# Side-chain replacements in a minibinder against PilZ

The starting design is a helical minibinder of 72 residues. Its second and third helices lie across strands and loops of the target, the type IV pilus assembly protein PilZ from Hyphomicrobium.

Target sequence: MRDTVMQGQFLRRKDQRRRVQFSAIAECHGIARAIEVVDFSNAGLRIDKVSGLAAGDRLKISFTPDISVEGTIVWLVWHKAGVQFTKPLKQDAAAYQYLLERAAFIEQAHVRAISSLAQREAQKLHETDQT

Starting design: EEEEEDDDLDDIIEEFWSELREEMRSIGGGFARLFRALLRRARRVKNRRAKIRWLRLVLRALRASRMNRRRG

A model of the two together, with the target as the first chain:
């Protein structure tokens, strides 16, 4: 009996990509462009706000002054693109850690926003009617 | 000594900031928000040389955005 048939493929789909949302700068042939990173895996990024680029273009994408990645655009549709890293990022790579931190930040900010809204609603009830 | 070099770097940083502010006036809408986020990141960079590298890179991107304007 197998409790999970071939679920490894489905579960790995969810583990492959994580959501992020931050601005970065992509350089291609000496031209710098502002773009947005919207998700990642150890193999690549998806980016938005892309213009003036095409599939096959090699990019250097800088997250901070000291953290960057290199990759190639493998598809581009409208203003969105998929970028495959030249080499998959290792777990201990600074760029991968930055991406993990950005994903966790979004998740934590979402949790804090929900908690803060609930707390403010509770405080408004205590402030009711100071007449 | 080394304190004077830091003051010189601070002056350079202010020059970049001044230029970025000027260039930002001609950028509208969602592009402006993108660049503001990039500049906000610079404020948290403590190493002065790294901050200058980042500001220069953002300025290059901002200027390229104005010149190429897409439909060109």
């Amino acid at each position: 009996m197998r409790d999970t048939v071939m679920q490894g493929q489905f579960l790995r789909r969810k583990d492959q990509r994580r959501r992020v949302q931050f601005s970065a700068i992509a350089e291609c042939h000496g031209i710098a462009r502002a773009i947005e990173v919207v998700d990642f895996s150890n193999a690549g990024l998806r980016i938005d706000k892309v213009s003036g680029l095409a599939a096959g273009d090699r990019l250097k994408i800088s997250f901070t002054p000291d953290i960057s990645v290199e990759g190639t655009i493998v598809w581009l549709v409208w203003h969105k693109a998929g970028v495959q890293f030249t080499k998959p990022l290792k777990q201990d790579a600074a760029a991968y850690q930055y991406l993990l931190e950005r994903a966790a930040f979004i998740e934590q900010a979402h949790v804090r926003a929900i908690s803060s809204l609930a707390q403010r609603e509770a405080q408004k009830l205590h402030e009711t009617d100071q007449t | 000594e080394e304190e004077e070099e830091d003051d010189d770097l601070d002056d350079i940083i202010e020059e970049f900031w001044s230029e970025l502010r000027e260039e930002m006036r001609s950028i509208g809408g969602g592009f402006a928000r993108l660049f503001r986020a990039l500049l906000r990141r610079a404020r948290r960079v403590k190493n002065r040389r790294a901050k200058i590298r980042w500001l220069r890179l953002v300025l290059r991107a901002l200027r390229a955005s104005r010149m190429n304007r897409r439909r060109g």

All structures and outcomes here come from a structural model and have not been verified by experiment.

Binder Leu38, Leu57 and Val58 gather around target Ile25, while binder Val45, Ala50 and Trp54 meet target Pro65. Each candidate is made from the current lead, initially this design. Replacements are always in the binder, and target residues are marked as such.

## Candidate 1: Pro25, His35, Ala69

Proline goes in place of Arg25, histidine in place of Phe35 and alanine in place of Arg69. Only Phe35 has a steady partner, target Ala34. Binding is predicted to weaken.

His35 keeps that contact, so the interface offers little explanation. Proline may disrupt the first helix.

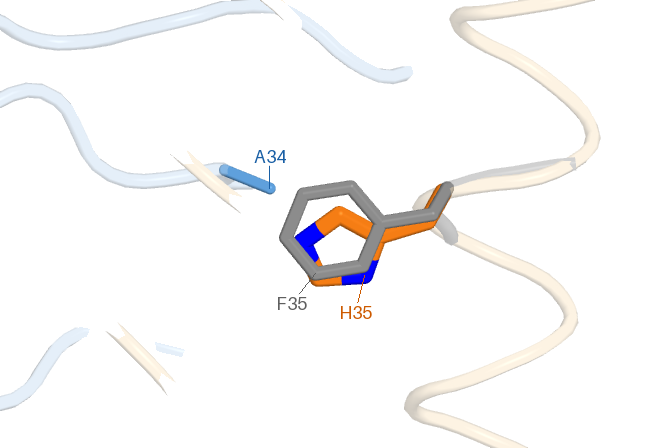
Histidine (orange) in place of Phe35 (gray), with target Ala34 (blue). These views use one predicted model apiece and draw its polar contacts as dashes; the text follows the consensus of the predictions, so the two can differ.

## Candidate 2: Leu37, Lys41

Leucine stands in place of Ala37, which grazes target Ser23, and lysine in place of Arg41, which hydrogen-bonds to the backbone of target Ser23 and Phe63. Predicted binding is about the same.

Lysine keeps those bonds and adds one to target Tyr98, so it appears a reasonable stand-in. Binder Leu34, however, loses its backbone hydrogen bond to target Ser23.

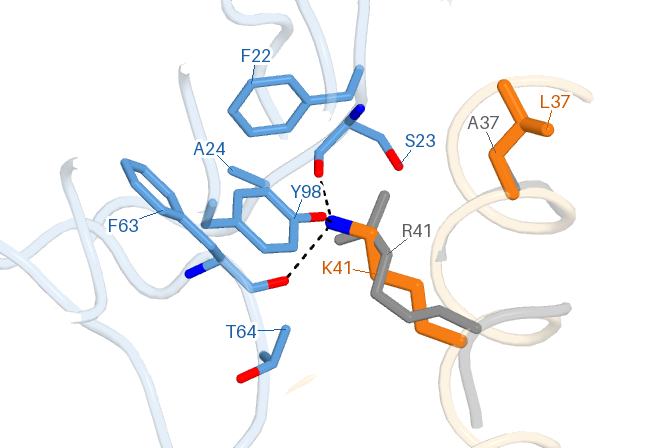
Lysine in place of Arg41 and leucine in place of Ala37, with target Ser23, Phe63 and Tyr98.

## Candidate 3: Gly61, Val64

This candidate has glycine in place of Ala61, which rests on target Ala32 and Arg33, and valine in place of Ala64, which brushes target Ile31 and Ala32. By the model, it is far less likely to bind.

No reliable placement emerges. Glycine may loosen the helix and remove packing, though valine could share the blame.

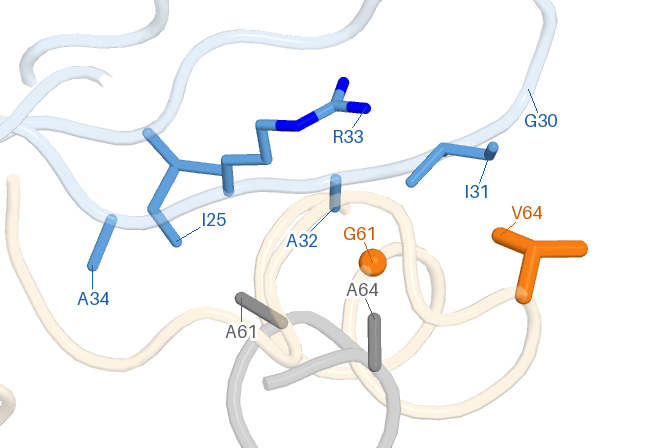
Glycine in place of Ala61 and valine in place of Ala64, overlaid on the earlier pose beside target Ile31, Ala32 and Arg33.

## Candidate 4: Val41, Tyr50

Valine goes in place of Arg41, which bonds to the target backbone, and tyrosine in place of Ala50, which touches target Pro65. The model sees little change in binding.

Val41 meets target Thr64, and Tyr50 covers target Pro65 and Asp66. This packing may offset the lost hydrogen bonds.

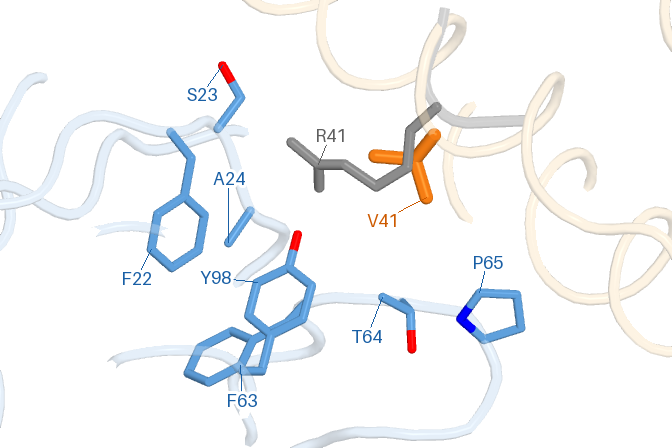
Valine in place of Arg41, with target Ser23, Phe63 and Thr64.

## Candidate 5: Leu41, Met50, Thr61

Here leucine is in place of Arg41, methionine in place of Ala50 and threonine in place of Ala61. The originals contact target Ser23 and Phe63, Pro65, and Ala32 and Arg33, respectively. Predicted binding weakens sharply.

The binder's position is uncertain. Branched threonine might crowd a site suited to alanine, but its effect is not isolated.

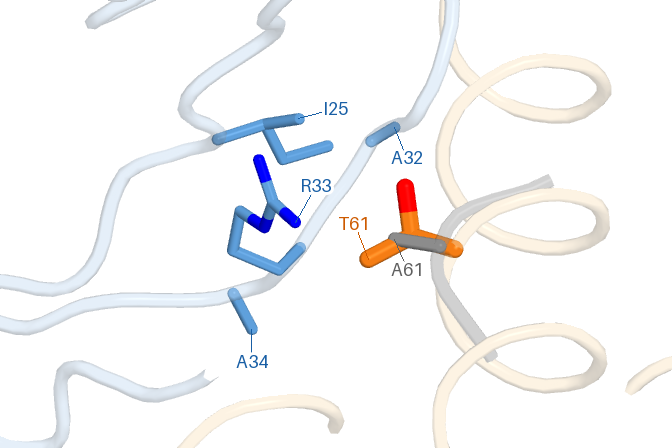
Threonine in place of Ala61, with target Ile25, Ala32 and Arg33.

## Candidate 6: Trp45, Asp54

Tryptophan comes in place of Val45, a neighbor of target Pro65, and aspartate in place of Trp54, which spans target Ser62 through Pro65. Binding becomes much less likely, by the model.

There is no dependable bound structure. Trading a broad aromatic surface for a small charged group plausibly costs substantial packing.

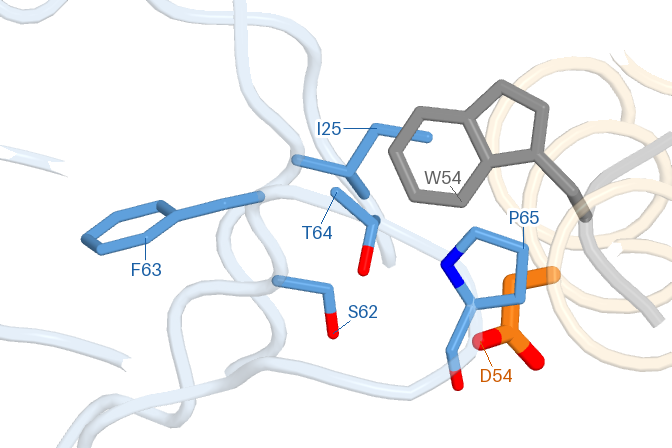
Aspartate in place of Trp54, overlaid on the earlier pose beside target Ser62 through Pro65.

## Candidate 7: Asn1, Glu8, Ser41

The replacements are asparagine in place of Glu1, glutamate in place of Asp8 and serine in place of Arg41. Only Arg41 steadily engages the target, at Ser23 and Phe63. Together they are predicted to weaken binding.

None of the new residues holds a contact. Serine is probably too short to reach the target backbone.

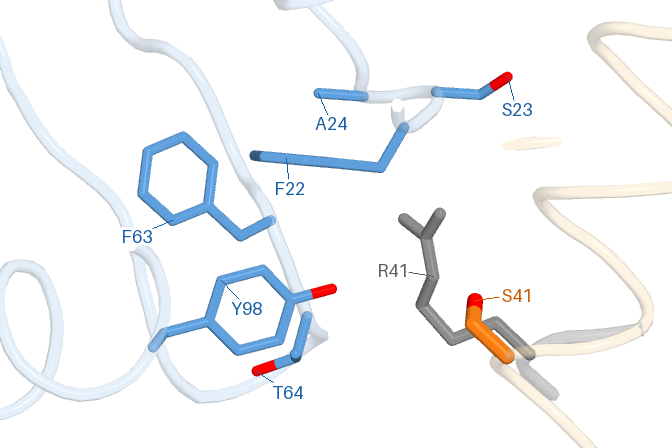
Serine in place of Arg41, with target Ser23 and Phe63.

## Candidate 8: Gln37, Met54

Glutamine sits in place of Ala37, at the edge of target Ser23, and methionine in place of Trp54, which covers target Ser62 through Pro65. The model predicts far weaker binding.

It cannot place this binder with confidence. Methionine is hydrophobic, which suggests that the site may also need tryptophan's size and flat shape.

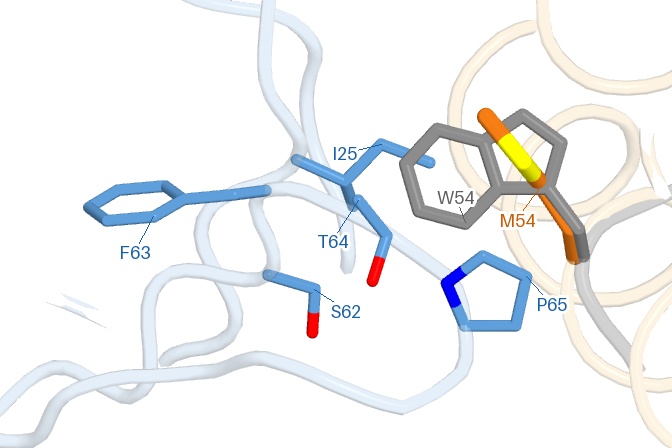
Methionine in place of Trp54, with target Ile25 and Ser62 through Pro65.

## Candidate 9: Lys34, Tyr41, Tyr53

Lysine goes in place of Leu34, which nestles among target Ser23, Ala34, Ile35 and Lys49. Tyrosines go in place of Arg41, bonded to the target backbone, and Arg53, salt-bridged to target Asp66. This candidate is much less likely to bind, by the model.

Its contacts are unresolved. Repulsion from target Lys49 and loss of the salt bridge are both plausible causes.

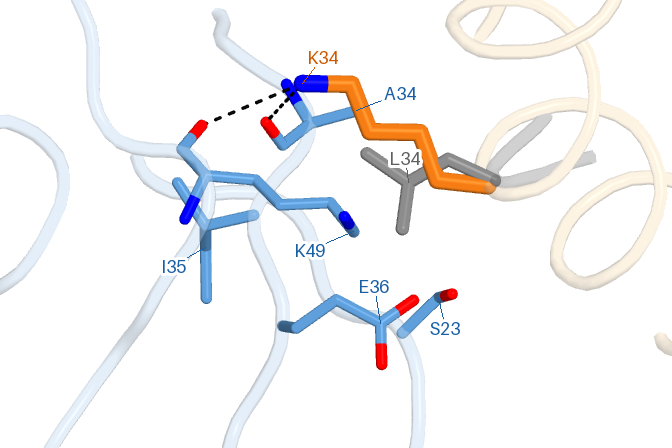
Lysine in place of Leu34, with target Ala34, Ile35 and Lys49.

## Candidate 10: Leu35, Gln37, Glu41

Leucine stands in place of Phe35, which lies on target Ala34. Near target Ser23, glutamine stands in place of Ala37 and glutamate in place of Arg41. A large loss of binding is predicted.

Gln37 hydrogen-bonds to target Ser23, and Glu41 pairs with target Tyr98 and Arg102. These gains apparently cannot repay the lost bonds to the target backbone and the thinner packing at Leu35.

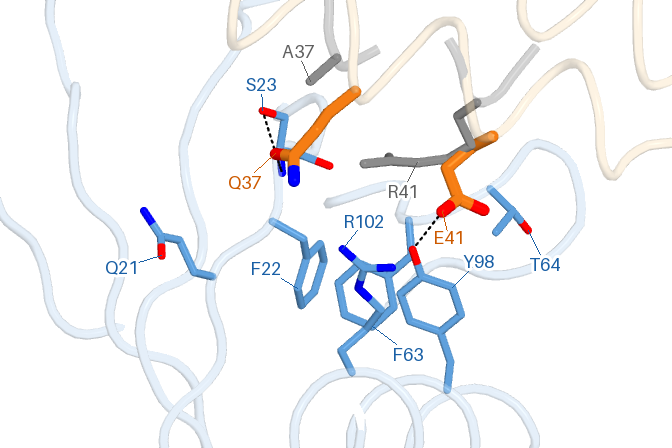
Glutamate in place of Arg41 and glutamine in place of Ala37, with target Ser23, Tyr98 and Arg102.

## Candidate 11: Glu37, Ser41, Leu50

Glutamate is in place of Ala37 and serine in place of Arg41, both beside target Ser23, with leucine in place of Ala50, which meets target Pro65. By the model, binding is less likely.

Glu37 bonds to target Ser23, but Ser41 has no steady partner and Leu50 only skims the target. Binder Arg53 also loses its bridge to target Asp66. The losses probably outweigh the gain.

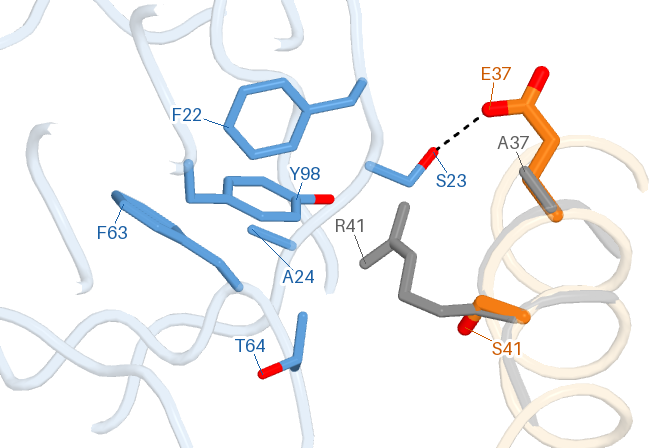
Serine in place of Arg41 and glutamate in place of Ala37, with target Ser23 and Phe63.

## Candidate 12: Asn37, Asn41, Gln60

Asparagines come in place of Ala37 and Arg41, near target Ser23, and glutamine in place of Arg60, which salt-bridges to target Glu27. Predicted binding falls steeply.

Gln60 retains contact with target Gly30 and Ala32 but lacks the bridge, and Asn41 hardly reaches the target. Losing both arginines is a likely cause.

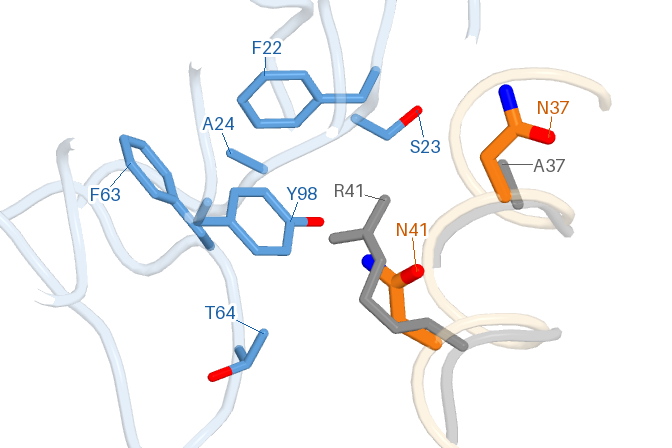
Asparagines in place of Arg41 and Ala37, with target Ser23, Phe63 and Tyr98.

## Candidate 13: Ile45, Pro61

Isoleucine goes in place of Val45, against target Pro65, and proline in place of Ala61, against target Ala32 and Arg33. The pair is predicted to weaken binding greatly.

No trustworthy arrangement results. Proline probably distorts the third helix where it meets the target.

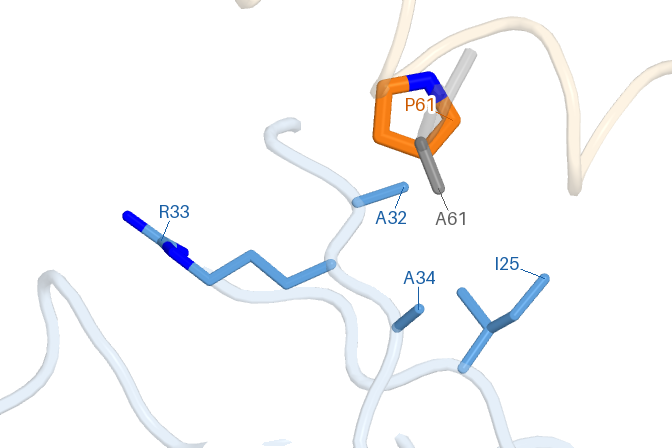
Proline in place of Ala61, overlaid on the earlier pose beside target Ala32 and Arg33.

## Candidate 14: Gln31, Thr64

Glutamine sits in place of Phe31, which has no steady contact, and threonine in place of Ala64, which brushes target Ile31 and Ala32. The candidate is more likely to bind, by the model, and becomes the current lead.

Thr64 presses against target Ile31 and hydrogen-bonds to the backbone of target Ala32. Its methyl and hydroxyl groups seem to suit this strand, although Gln31 may also contribute.

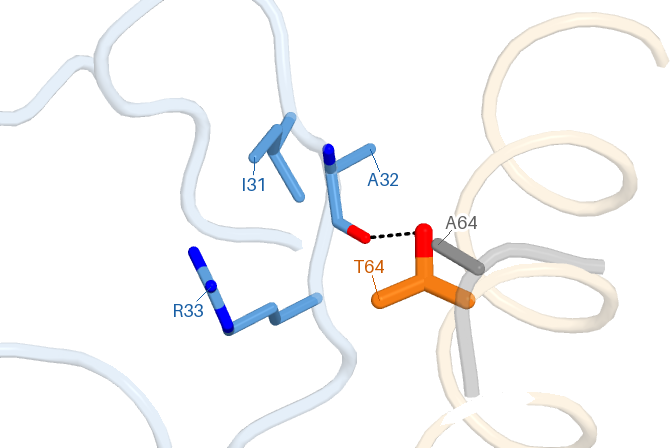
Threonine in place of Ala64, with target Ile31, Ala32 and Arg33.

## Candidate 15: Asp30, His35, Glu68

Aspartate goes in place of Gly30, which lacks a steady partner, histidine in place of Phe35, on target Ala34, and glutamate in place of Asn68, which grazes target Ser51. Binding is predicted to strengthen, and all three join Gln31 and Thr64 in the current lead.

Asp30 salt-bridges to target Lys49, while Glu68 bridges to target Arg33 and hydrogen-bonds to target Ser51. His35 keeps the existing contact. Charge pairing is the likeliest explanation, though no replacement is tested alone.

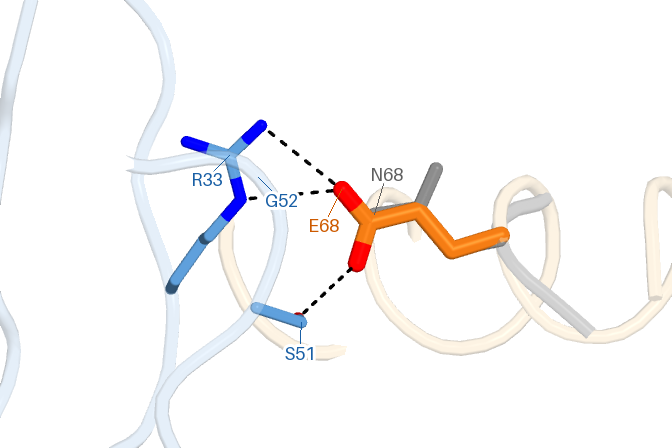
Glutamate in place of Asn68, with target Arg33, Ser51 and Gly52.

## Candidate 16: Gly37, Lys56

Glycine stands in place of Ala37, lightly touching target Ser23, and lysine in place of Arg56, which holds no steady contact. Predicted binding is essentially unchanged, so the current lead stays.

Binder Leu38 gains a backbone hydrogen bond to target Ser23, but both replaced positions remain peripheral, which may explain the tolerance.

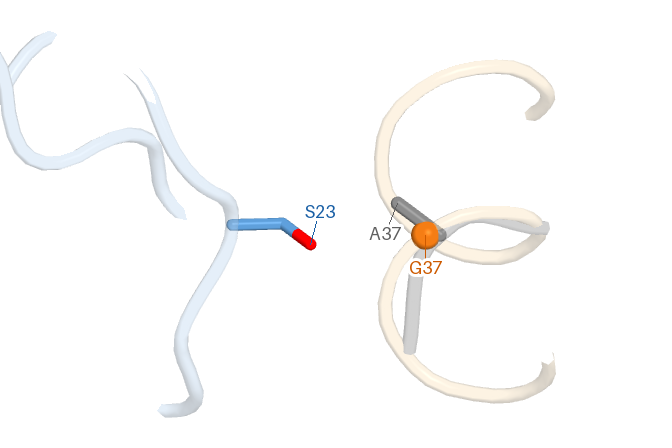
Glycine in place of Ala37, with target Ser23.

## The resulting design

Candidate 15 is the best overall, carrying Asp30, Gln31, His35, Thr64 and Glu68. It is predicted to bind more strongly than the start, with a confidently modelled interface.

Final design: EEEEEDDDLDDIIEEFWSELREEMRSIGGDQARLHRALLRRARRVKNRRAKIRWLRLVLRALRTSRMERRRG

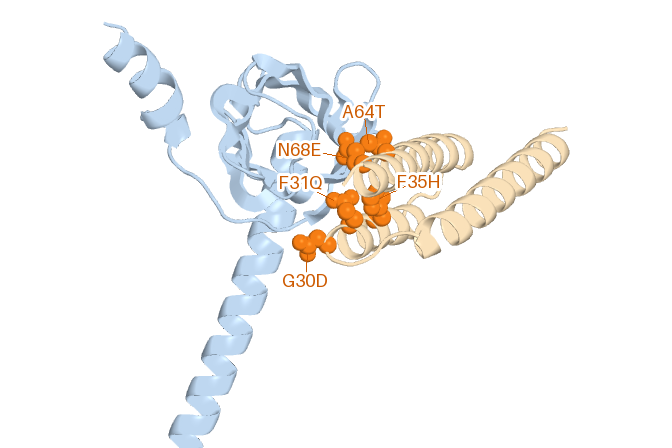
The final complex, with the target pale blue, the binder pale orange and side chains that differ from the start as orange spheres.

## What this target wants from a binder

The predictions favor a hydrophobic center: Leu34 against target Ala34 and Ile35, Leu38, Leu57 and Val58 around target Ile25, a broad Trp54 along target Ser62 through Pro65, and a compact Ala61. Position 41 suits arginine or lysine reaching the target backbone, though valine is tolerated alongside Tyr50.

Around that center, they favor complementary charges, with Arg53 and Arg60 facing target Asp66 and Glu27, and Asp30 and Glu68 facing target Lys49 and Arg33. Thr64 adds packing and a hydrogen bond.

Because replacements come in groups, the warnings are tentative. The predictions argue against proline within helices, smaller residues at 54, departures from alanine at 61, lysine at 34, and short polar or acidic side chains at 41.